Designing a minibinder for a Xanthomonas PAS domain S-box protein

The target is a PAS domain S-box protein from Xanthomonas, possibly a single domain of it: MRLSHLLGRVFSFWGRGLQHKVAAVDRVMAVIEFDLDGRILDANSNFLALMGYRLDEVVGQHHRMFVTAADRDSESYRHFWEGLRRGDFNAGRFCRLDRRGHEVWINASY

The starting minibinder is: MTREERRELLREVFREMAEEYRAAGDPNAELLARLAEDPDDEEAVLEFLEVFGRLRREVARERHRARGDPRIIYLAAYDPPDDDDQ

The predicted pose of the binder on its target:
Amino acid sequence: MRLSHLLGRVFSFWGRGLQHKVAAVDRVMAVIEFDLDGRILDANSNFLALMGYRLDEVVGQHHRMFVTAADRDSESYRHFWEGLRRGDFNAGRFCRLDRRGHEVWINASY
Amino acid sequence: MTREERRELLREVFREMAEEYRAAGDPNAELLARLAEDPDDEEAVLEFLEVFGRLRREVARERHRARGDPRIIYLAAYDPPDDDDQ
Repeated sequence: MRLSHLLGRVFSFWGRGLQHKVAAVDRVMAVIEFDLDGRILDANSNFLALMGYRLDEVVGQHHRMFVTAADRDSESYRHFWEGLRRGDFNAGRFCRLDRRGHEVWINASY
Repeated sequence: MTREERRELLREVFREMAEEYRAAGDPNAELLARLAEDPDDEEAVLEFLEVFGRLRREVARERHRARGDPRIIYLAAYDPPDDDDQ
């Protein structure tokens, strides 16, 4: 048995525990993932149901698609993304827009 | 699913998580127990997002490491506006 195979089994055990914890988070949370430019990489079924989208409608698009017109052009929104790129933690209550343009208020962490 | 059905699902999931974490001796079991009692406890929700959002972000970063892009995790607790259907 190669050392890399044995280490892979050990890390899979630890990674499996972390994946289990993440799966539990995804059961209770709407989750969406972005790159540093704000492009959408993935979203879970809870997020898609909450916002009224299909996955293929959001992947590759920008986070600004969920933000009101007034906010998406604001200095505050620019600073929000600049902070996230630096690694700043940002948690609070946010107003977002679903597919039909209705306001959805969420408690979120970035 | 109705708002109340969703809340009950959240309570059940948080109970399961709290039991698992308690068995492992993880102090975050107490936070999860608070959320099992009240999934709309805003202080507990924000703490959950901070703690578990960080873990979820780390998993996302590992998954996308080959792309060289760190992940930013956008997590939300359920907070339905239909509380105002008066």

All structures and effects on binding described here are computed predictions, not measurements.

1. What happens when L75M puts a flexible methionine in the binder's strand? Predicted binding stays about the same, so the starting design remains the baseline. Leu75 touches the target's Val31 and forms a backbone hydrogen bond with its Ser109. Met75 instead pairs with the target's Ile32 and lies against both Ile32 and Tyr110. These are partners of binder Tyr74 in the baseline, which suggests that the strand has slipped along the target.

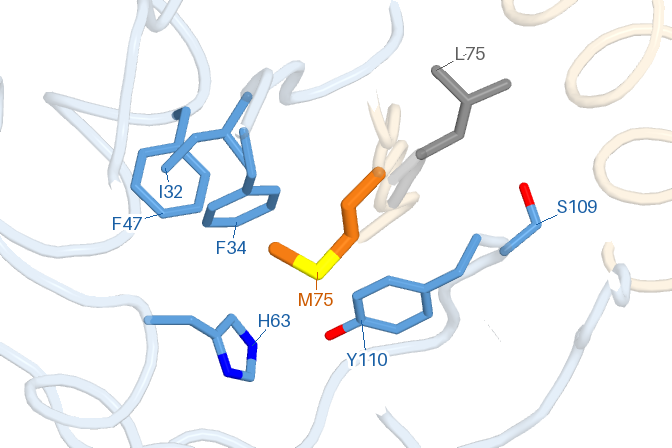
L75M with the old binder laid onto the new pose, showing the old side chain in gray, the new one in orange and target residues, including Ile32, Ser109 and Tyr110, in blue. The close-ups each come from a single predicted structure, whose polar contacts are dashed; some don't hold up in repeat predictions, and the text doesn't count them.

2. Does it matter if D26N removes a negative charge from a binder loop? The modelled interface is about as good as before. Asp26 only grazes the target's Lys21, and Asn26 has no lasting partner, so this position probably contributes little.

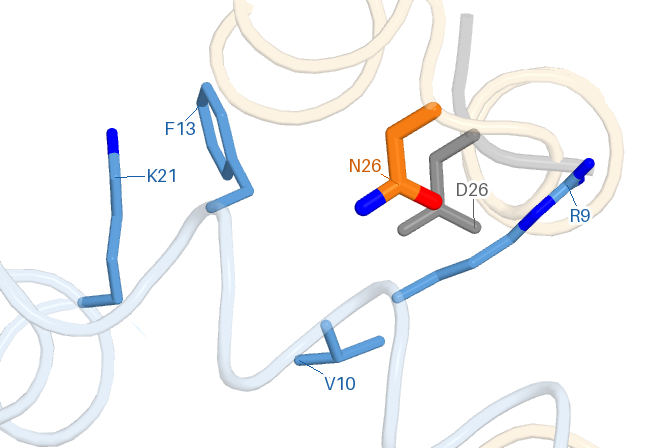
D26N with target residues Arg9, Val10, Phe13 and Lys21.

3. How does an aromatic ring in the strand, L75F, fare? It is expected to bind much like the baseline. Phe75 pairs with the backbone of the target's Ile32 and settles among its Ile32, Phe34, Phe47, Ile106, Ala108 and Tyr110. This hydrophobic patch suits a ring, but binder Tyr74 already covers it in the baseline, so the change may merely swap occupants.

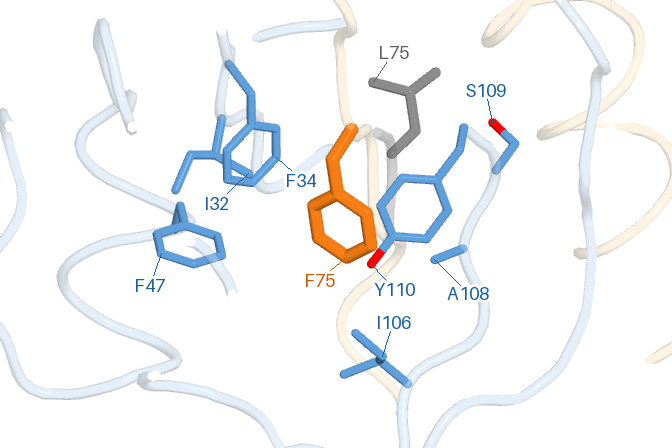
L75F, with the old binder laid onto the new pose, among target residues including Ile32, Phe34, Phe47 and Tyr110.

4. What comes of combining R11K in the first helix, H64Y in the third and A77P in the strand? Predicted binding hardly moves. Neither residue at binder position 11 holds on to the target. Tyr64 trades histidine's hydrogen bond to the target's Glu33 for contact with its Leu41. Ala77 touches the target's Met29 and pairs with its Asn107 backbone, whereas Pro77, lacking an amide hydrogen, only brushes them.

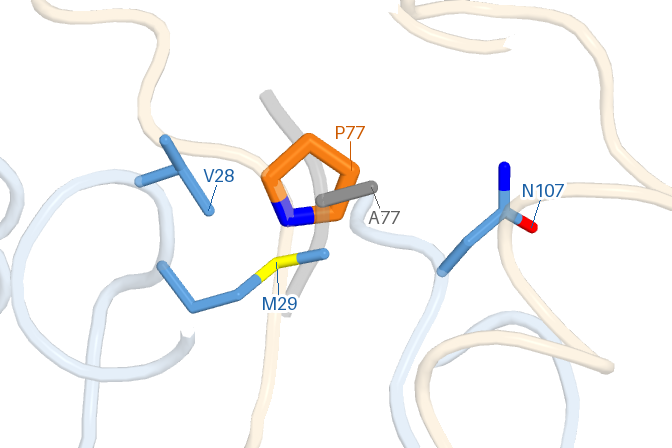
A77P with target residues Val28, Met29 and Asn107.

5. What does the larger side chain of I72Y do near the start of the strand? The modelled interface neither improves nor deteriorates appreciably. Ile72 pairs with the backbone of the target's Phe34 and nestles against its Leu36, Leu84 and Tyr110, while Tyr72 keeps only Leu36. New contacts elsewhere, including binder Arg54 against the target's Phe89, may compensate.

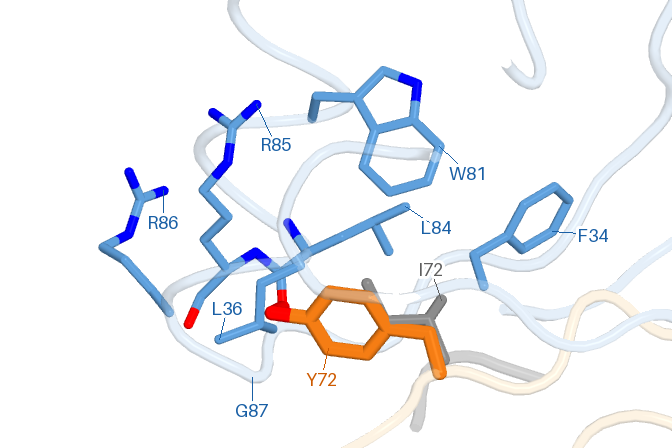
I72Y with target residues including Phe34, Leu36, Trp81 and Leu84.

6. How does the third helix respond to L46F and A60D? The pair leaves expected binding essentially unchanged. Leu46 scarcely reaches the target's Gly92, whereas Phe46 rests on both Gly92 and Asn107. Asp60 loses alanine's contact with the target's Glu33, and binder Arg56 and His64 lose their bonds to that glutamate. A packing gain may be cancelled by placing one acid near another, though neither change is tested alone.

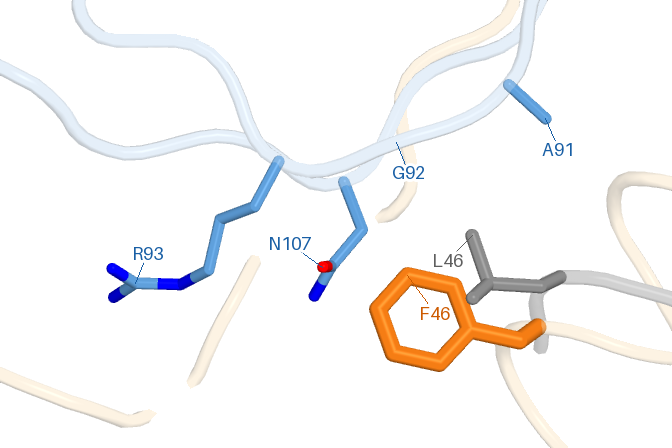
L46F with target residues Ala91, Gly92, Arg93 and Asn107.

7. What if E20D shortens an acidic side chain in the first helix? The design is predicted to bind about as well as the baseline. Glu20 forms a hydrogen bond with the target's His20, and Asp20 makes no stable contact. That bond appears dispensable, as polar contacts that compete with water often are.

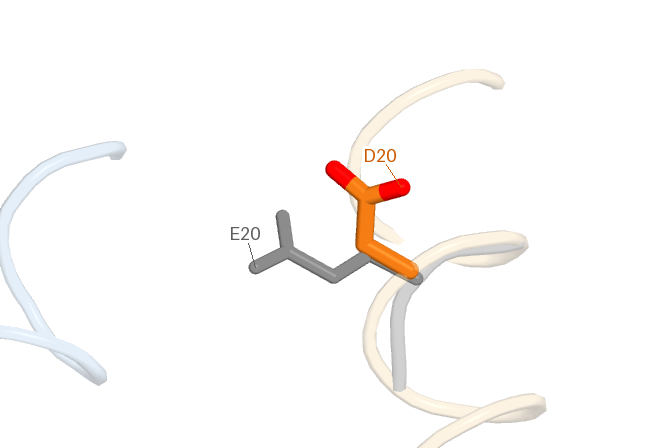
E20D, with the old binder laid onto the new pose and no target residue near enough to draw.

8. What follows when H64G removes a side chain from the third helix? The modelled interface holds level, and the baseline is still the starting design. Gly64 gives up the hydrogen bond to the target's Glu33, while binder Arg57 gains bonds to the backbone of the target's Gly87 and Asp88. As in step 4, the histidine seems unnecessary.

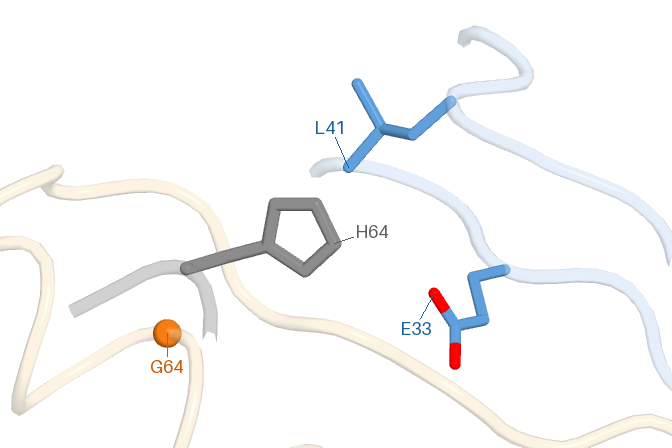
H64G with target residues Glu33 and Leu41.

9. Where do F14D in the first helix and E42T in the third lead? They are predicted to diminish binding and are dropped. Phe14 leans on the target's Val28, but Asp14 does not, and binder Phe48 loses that valine too. The salt bridge from binder Glu16 to the target's Arg27 also goes. Thr42 forfeits only a faint contact with the target's Asn107, so the likelier cause is a charge replacing a ring beside a hydrophobic surface.

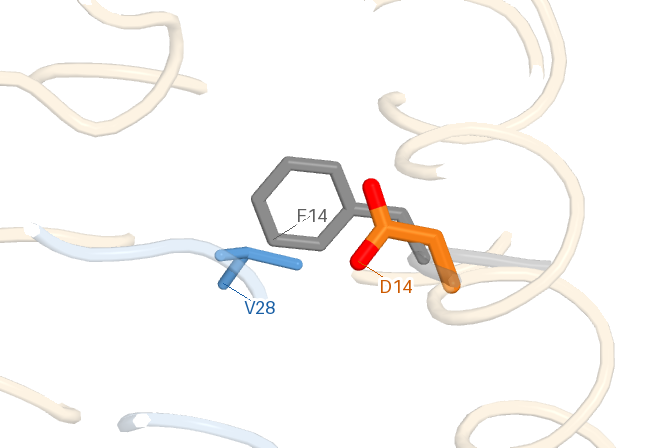
F14D with target residue Val28.

10. What is the effect of two tryptophans, L10W in the first helix and A77W in the strand? This design is expected to be a much stronger binder and becomes the baseline. Trp10 keeps leucine's contact with the target's Val28 and adds a hydrogen bond to its backbone, something a leucine side chain cannot do. Trp77, like alanine, touches the target's Met29 and pairs with its Asn107. Binder Tyr21 also gains a bond to the backbone of the target's Lys21. The broad rings may cover the target more fully, but neither can be credited alone.

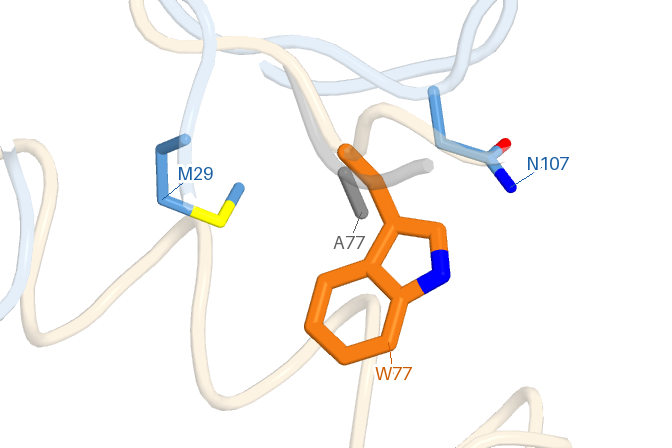
A77W with target residues Met29 and Asn107.

11. How does a small polar residue, L49S, work out in the third helix? The modelled interface deteriorates sharply, so leucine stays. Leu49 sits against the target's Asn107 and Ala108 and bonds through its backbone to the target's Ser109. Ser49 keeps none of this and merely skims the target's Met29. Hydrophobic bulk here probably seats the helix against the target's strand.

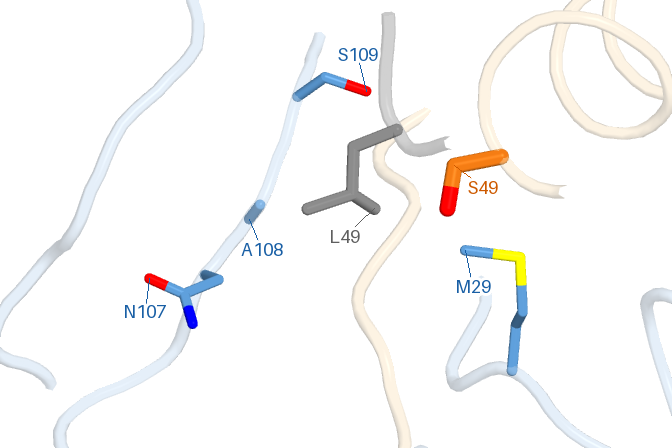
L49S with target residues Met29, Asn107, Ala108 and Ser109.

12. What about W10K in the first helix with Y74G and W77P in the strand? The result is expected to be a weaker binder and is set aside. Lys10 loses both the packing and the hydrogen bond with the target's Val28. Gly74 retains backbone pairing with the target's Ile32, but has no side chain to cover its Ile32, Ala108 and Tyr110. Pro77 still touches the target's Met29 and Asn107, without the backbone bond. Lost hydrophobic contact is a plausible cause, though the three effects cannot be separated here.

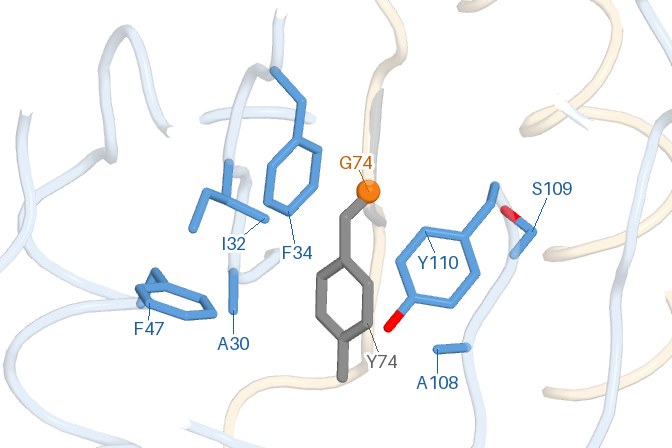
Y74G with target residues including Ile32, Phe47, Ala108 and Tyr110.

13. What results from R56H in the third helix plus I72F and W77L in the strand? Together they are predicted to diminish binding greatly, and the baseline stands. Arg56 forms salt bridges with the target's Asp26 and Glu33. The shorter, mostly neutral His56 has a hydrogen bond to Asp26 and touches the target's Val22 and Val25. Phe72 keeps its backbone pairing but loses the target's Trp81 and Tyr110, and Leu77 loses the backbone bond to its Asn107. Any of these losses may contribute.

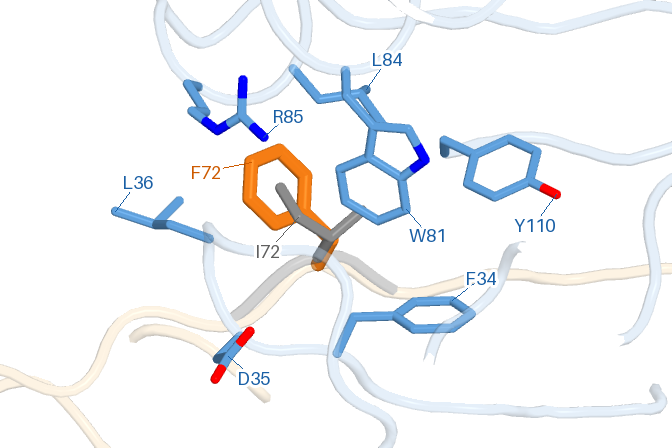
I72F with target residues including Phe34, Leu36, Trp81, Leu84 and Tyr110.

14. Does L46M, alone in the third helix, make a difference? The modelled interface improves, and Met46 joins the baseline. Leu46 only just reaches the target's Asn107, while methionine lies across its Ala91, Gly92 and Asn107. The longer, unbranched chain probably spans a gap that leucine leaves open. Phenylalanine reaches part of this surface in step 6, where its companion change may mask a benefit.

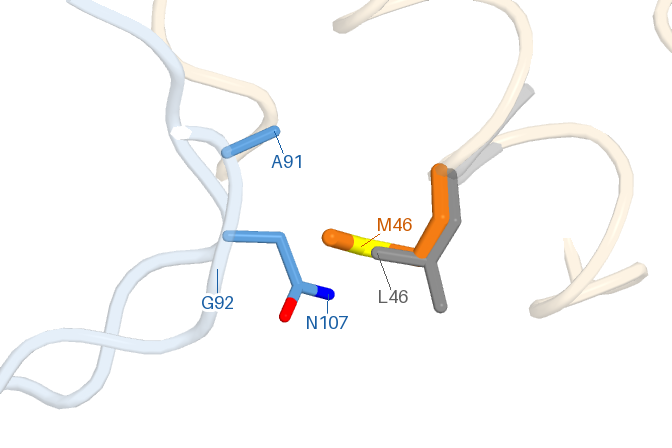
L46M with target residues Ala91, Gly92 and Asn107.

15. How does the strand take I73V, Y74M and W77P together? They are predicted to boost binding, and all three enter the baseline. Val73 touches the target's Glu33 just as isoleucine does. Met74 preserves tyrosine's backbone pairing and its contacts with the target's Ile32, Phe47, Ala108 and Tyr110, and adds Ala30, perhaps because a flexible chain fits this patch more closely. Pro77 rests on the target's Met29 and Asn107 without the backbone bond. The first helix also rearranges its contacts, with binder Trp10 losing its hydrogen bond, so the source of the gain is uncertain. Still, proline is tolerated here, which points to W10K or Y74G as the trouble in step 12.

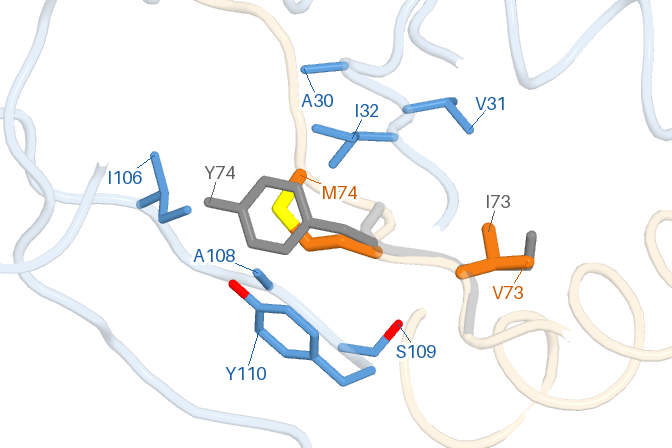
Y74M and I73V with target residues including Ala30, Ile32, Ala108 and Tyr110.

16. What do R6W in the first helix and E50V and G53N in the third bring? Expected binding is roughly unchanged, and they are not kept. Unlike Arg6, Trp6 touches the target's Val28 and bonds to its backbone. Asn53 turns glycine's faint contacts into packing against the target's Phe89 and hydrogen bonds with its Ser109. However, Val50 largely gives up glutamate's hold on the target's Phe89 and Ala91, and binder Phe14 leaves Val28. The new contacts seem to replace old ones with little net gain.

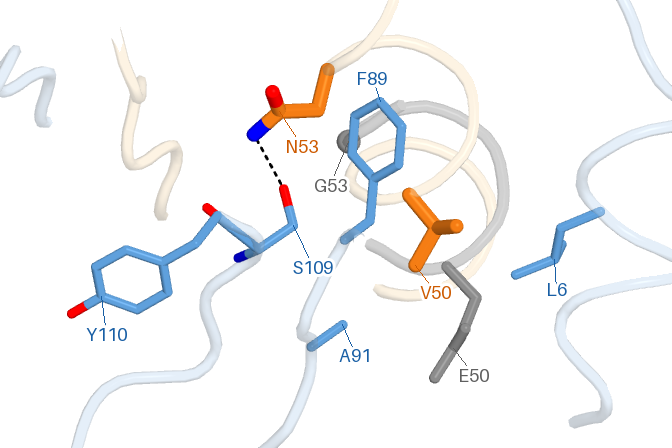
G53N and E50V with target residues including Phe89, Ala91 and Ser109.

17. What happens with L9Y in the first helix, R63N in the third and I72G in the strand? A far weaker binder is expected, so the baseline is retained. Leu9 rests on the target's Arg27 and Val28, while Tyr9 only grazes Val28. Asn63 loses arginine's hydrogen bond to the target's Gln19. Gly72 keeps its backbone pairing but abandons the target's hydrophobic cluster of Phe34, Leu36, Trp81, Leu84 and Tyr110. Leaving that cluster bare may be costly, but the change is not isolated, and tyrosine sheds several contacts in step 5 without a penalty.

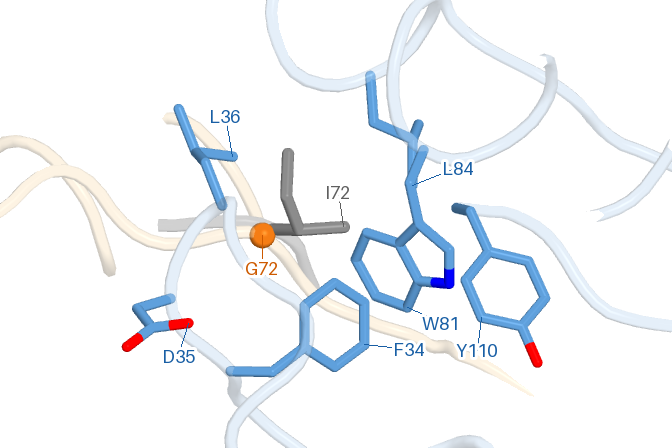
I72G with target residues including Phe34, Leu36, Trp81, Leu84 and Tyr110.

The best design overall comes from step 15 and carries L10W, L46M, I73V, Y74M and A77P. Its interface is modelled with confidence, and it is expected to be a much stronger binder than the start: MTREERRELWREVFREMAEEYRAAGDPNAELLARLAEDPDDEEAVMEFLEVFGRLRREVARERHRARGDPRIVMLAPYDPPDDDDQ

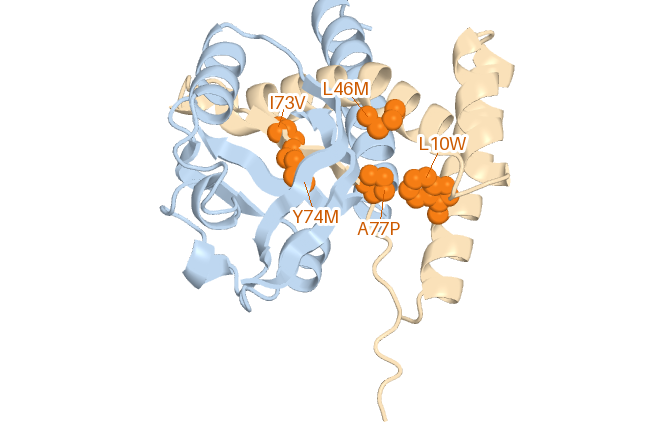
The whole final complex, with the target in pale blue, the binder in pale orange and side chains that differ from the start as orange spheres.

For this target, the predictions favor a binder strand that pairs with the backbone of the target's Ala30, Ile32, Phe34 and Ser109 and covers the adjoining surface with hydrophobic side chains. Binder Ile72 fills the cluster around the target's Leu36 and Trp81, and binder Met74 fits the patch around its Ile32 and Phe47. Binder position 77 can meet the target's Met29 with either tryptophan or proline.

On the binder's helices, the predictions favor aromatic residues at 10 and 14 against the target's Val28, and a long hydrophobic chain at 46 across its Ala91, Gly92 and Asn107. They also favor leucine at 49 against the target's Ala108, and probably arginine at 56 facing its Asp26 and Glu33. The evidence is clearest for binder Met46 and Leu49, each tested by a single change.

The main thing to avoid is a small polar residue at binder position 49. Charges at 10 or 14, glycine at 72 or 74, and the combination of R56H, I72F and W77L also accompany weaker predicted binding, although always in steps with several changes. The changes tried at binder positions 20, 26, 64 and 75 make little predicted difference.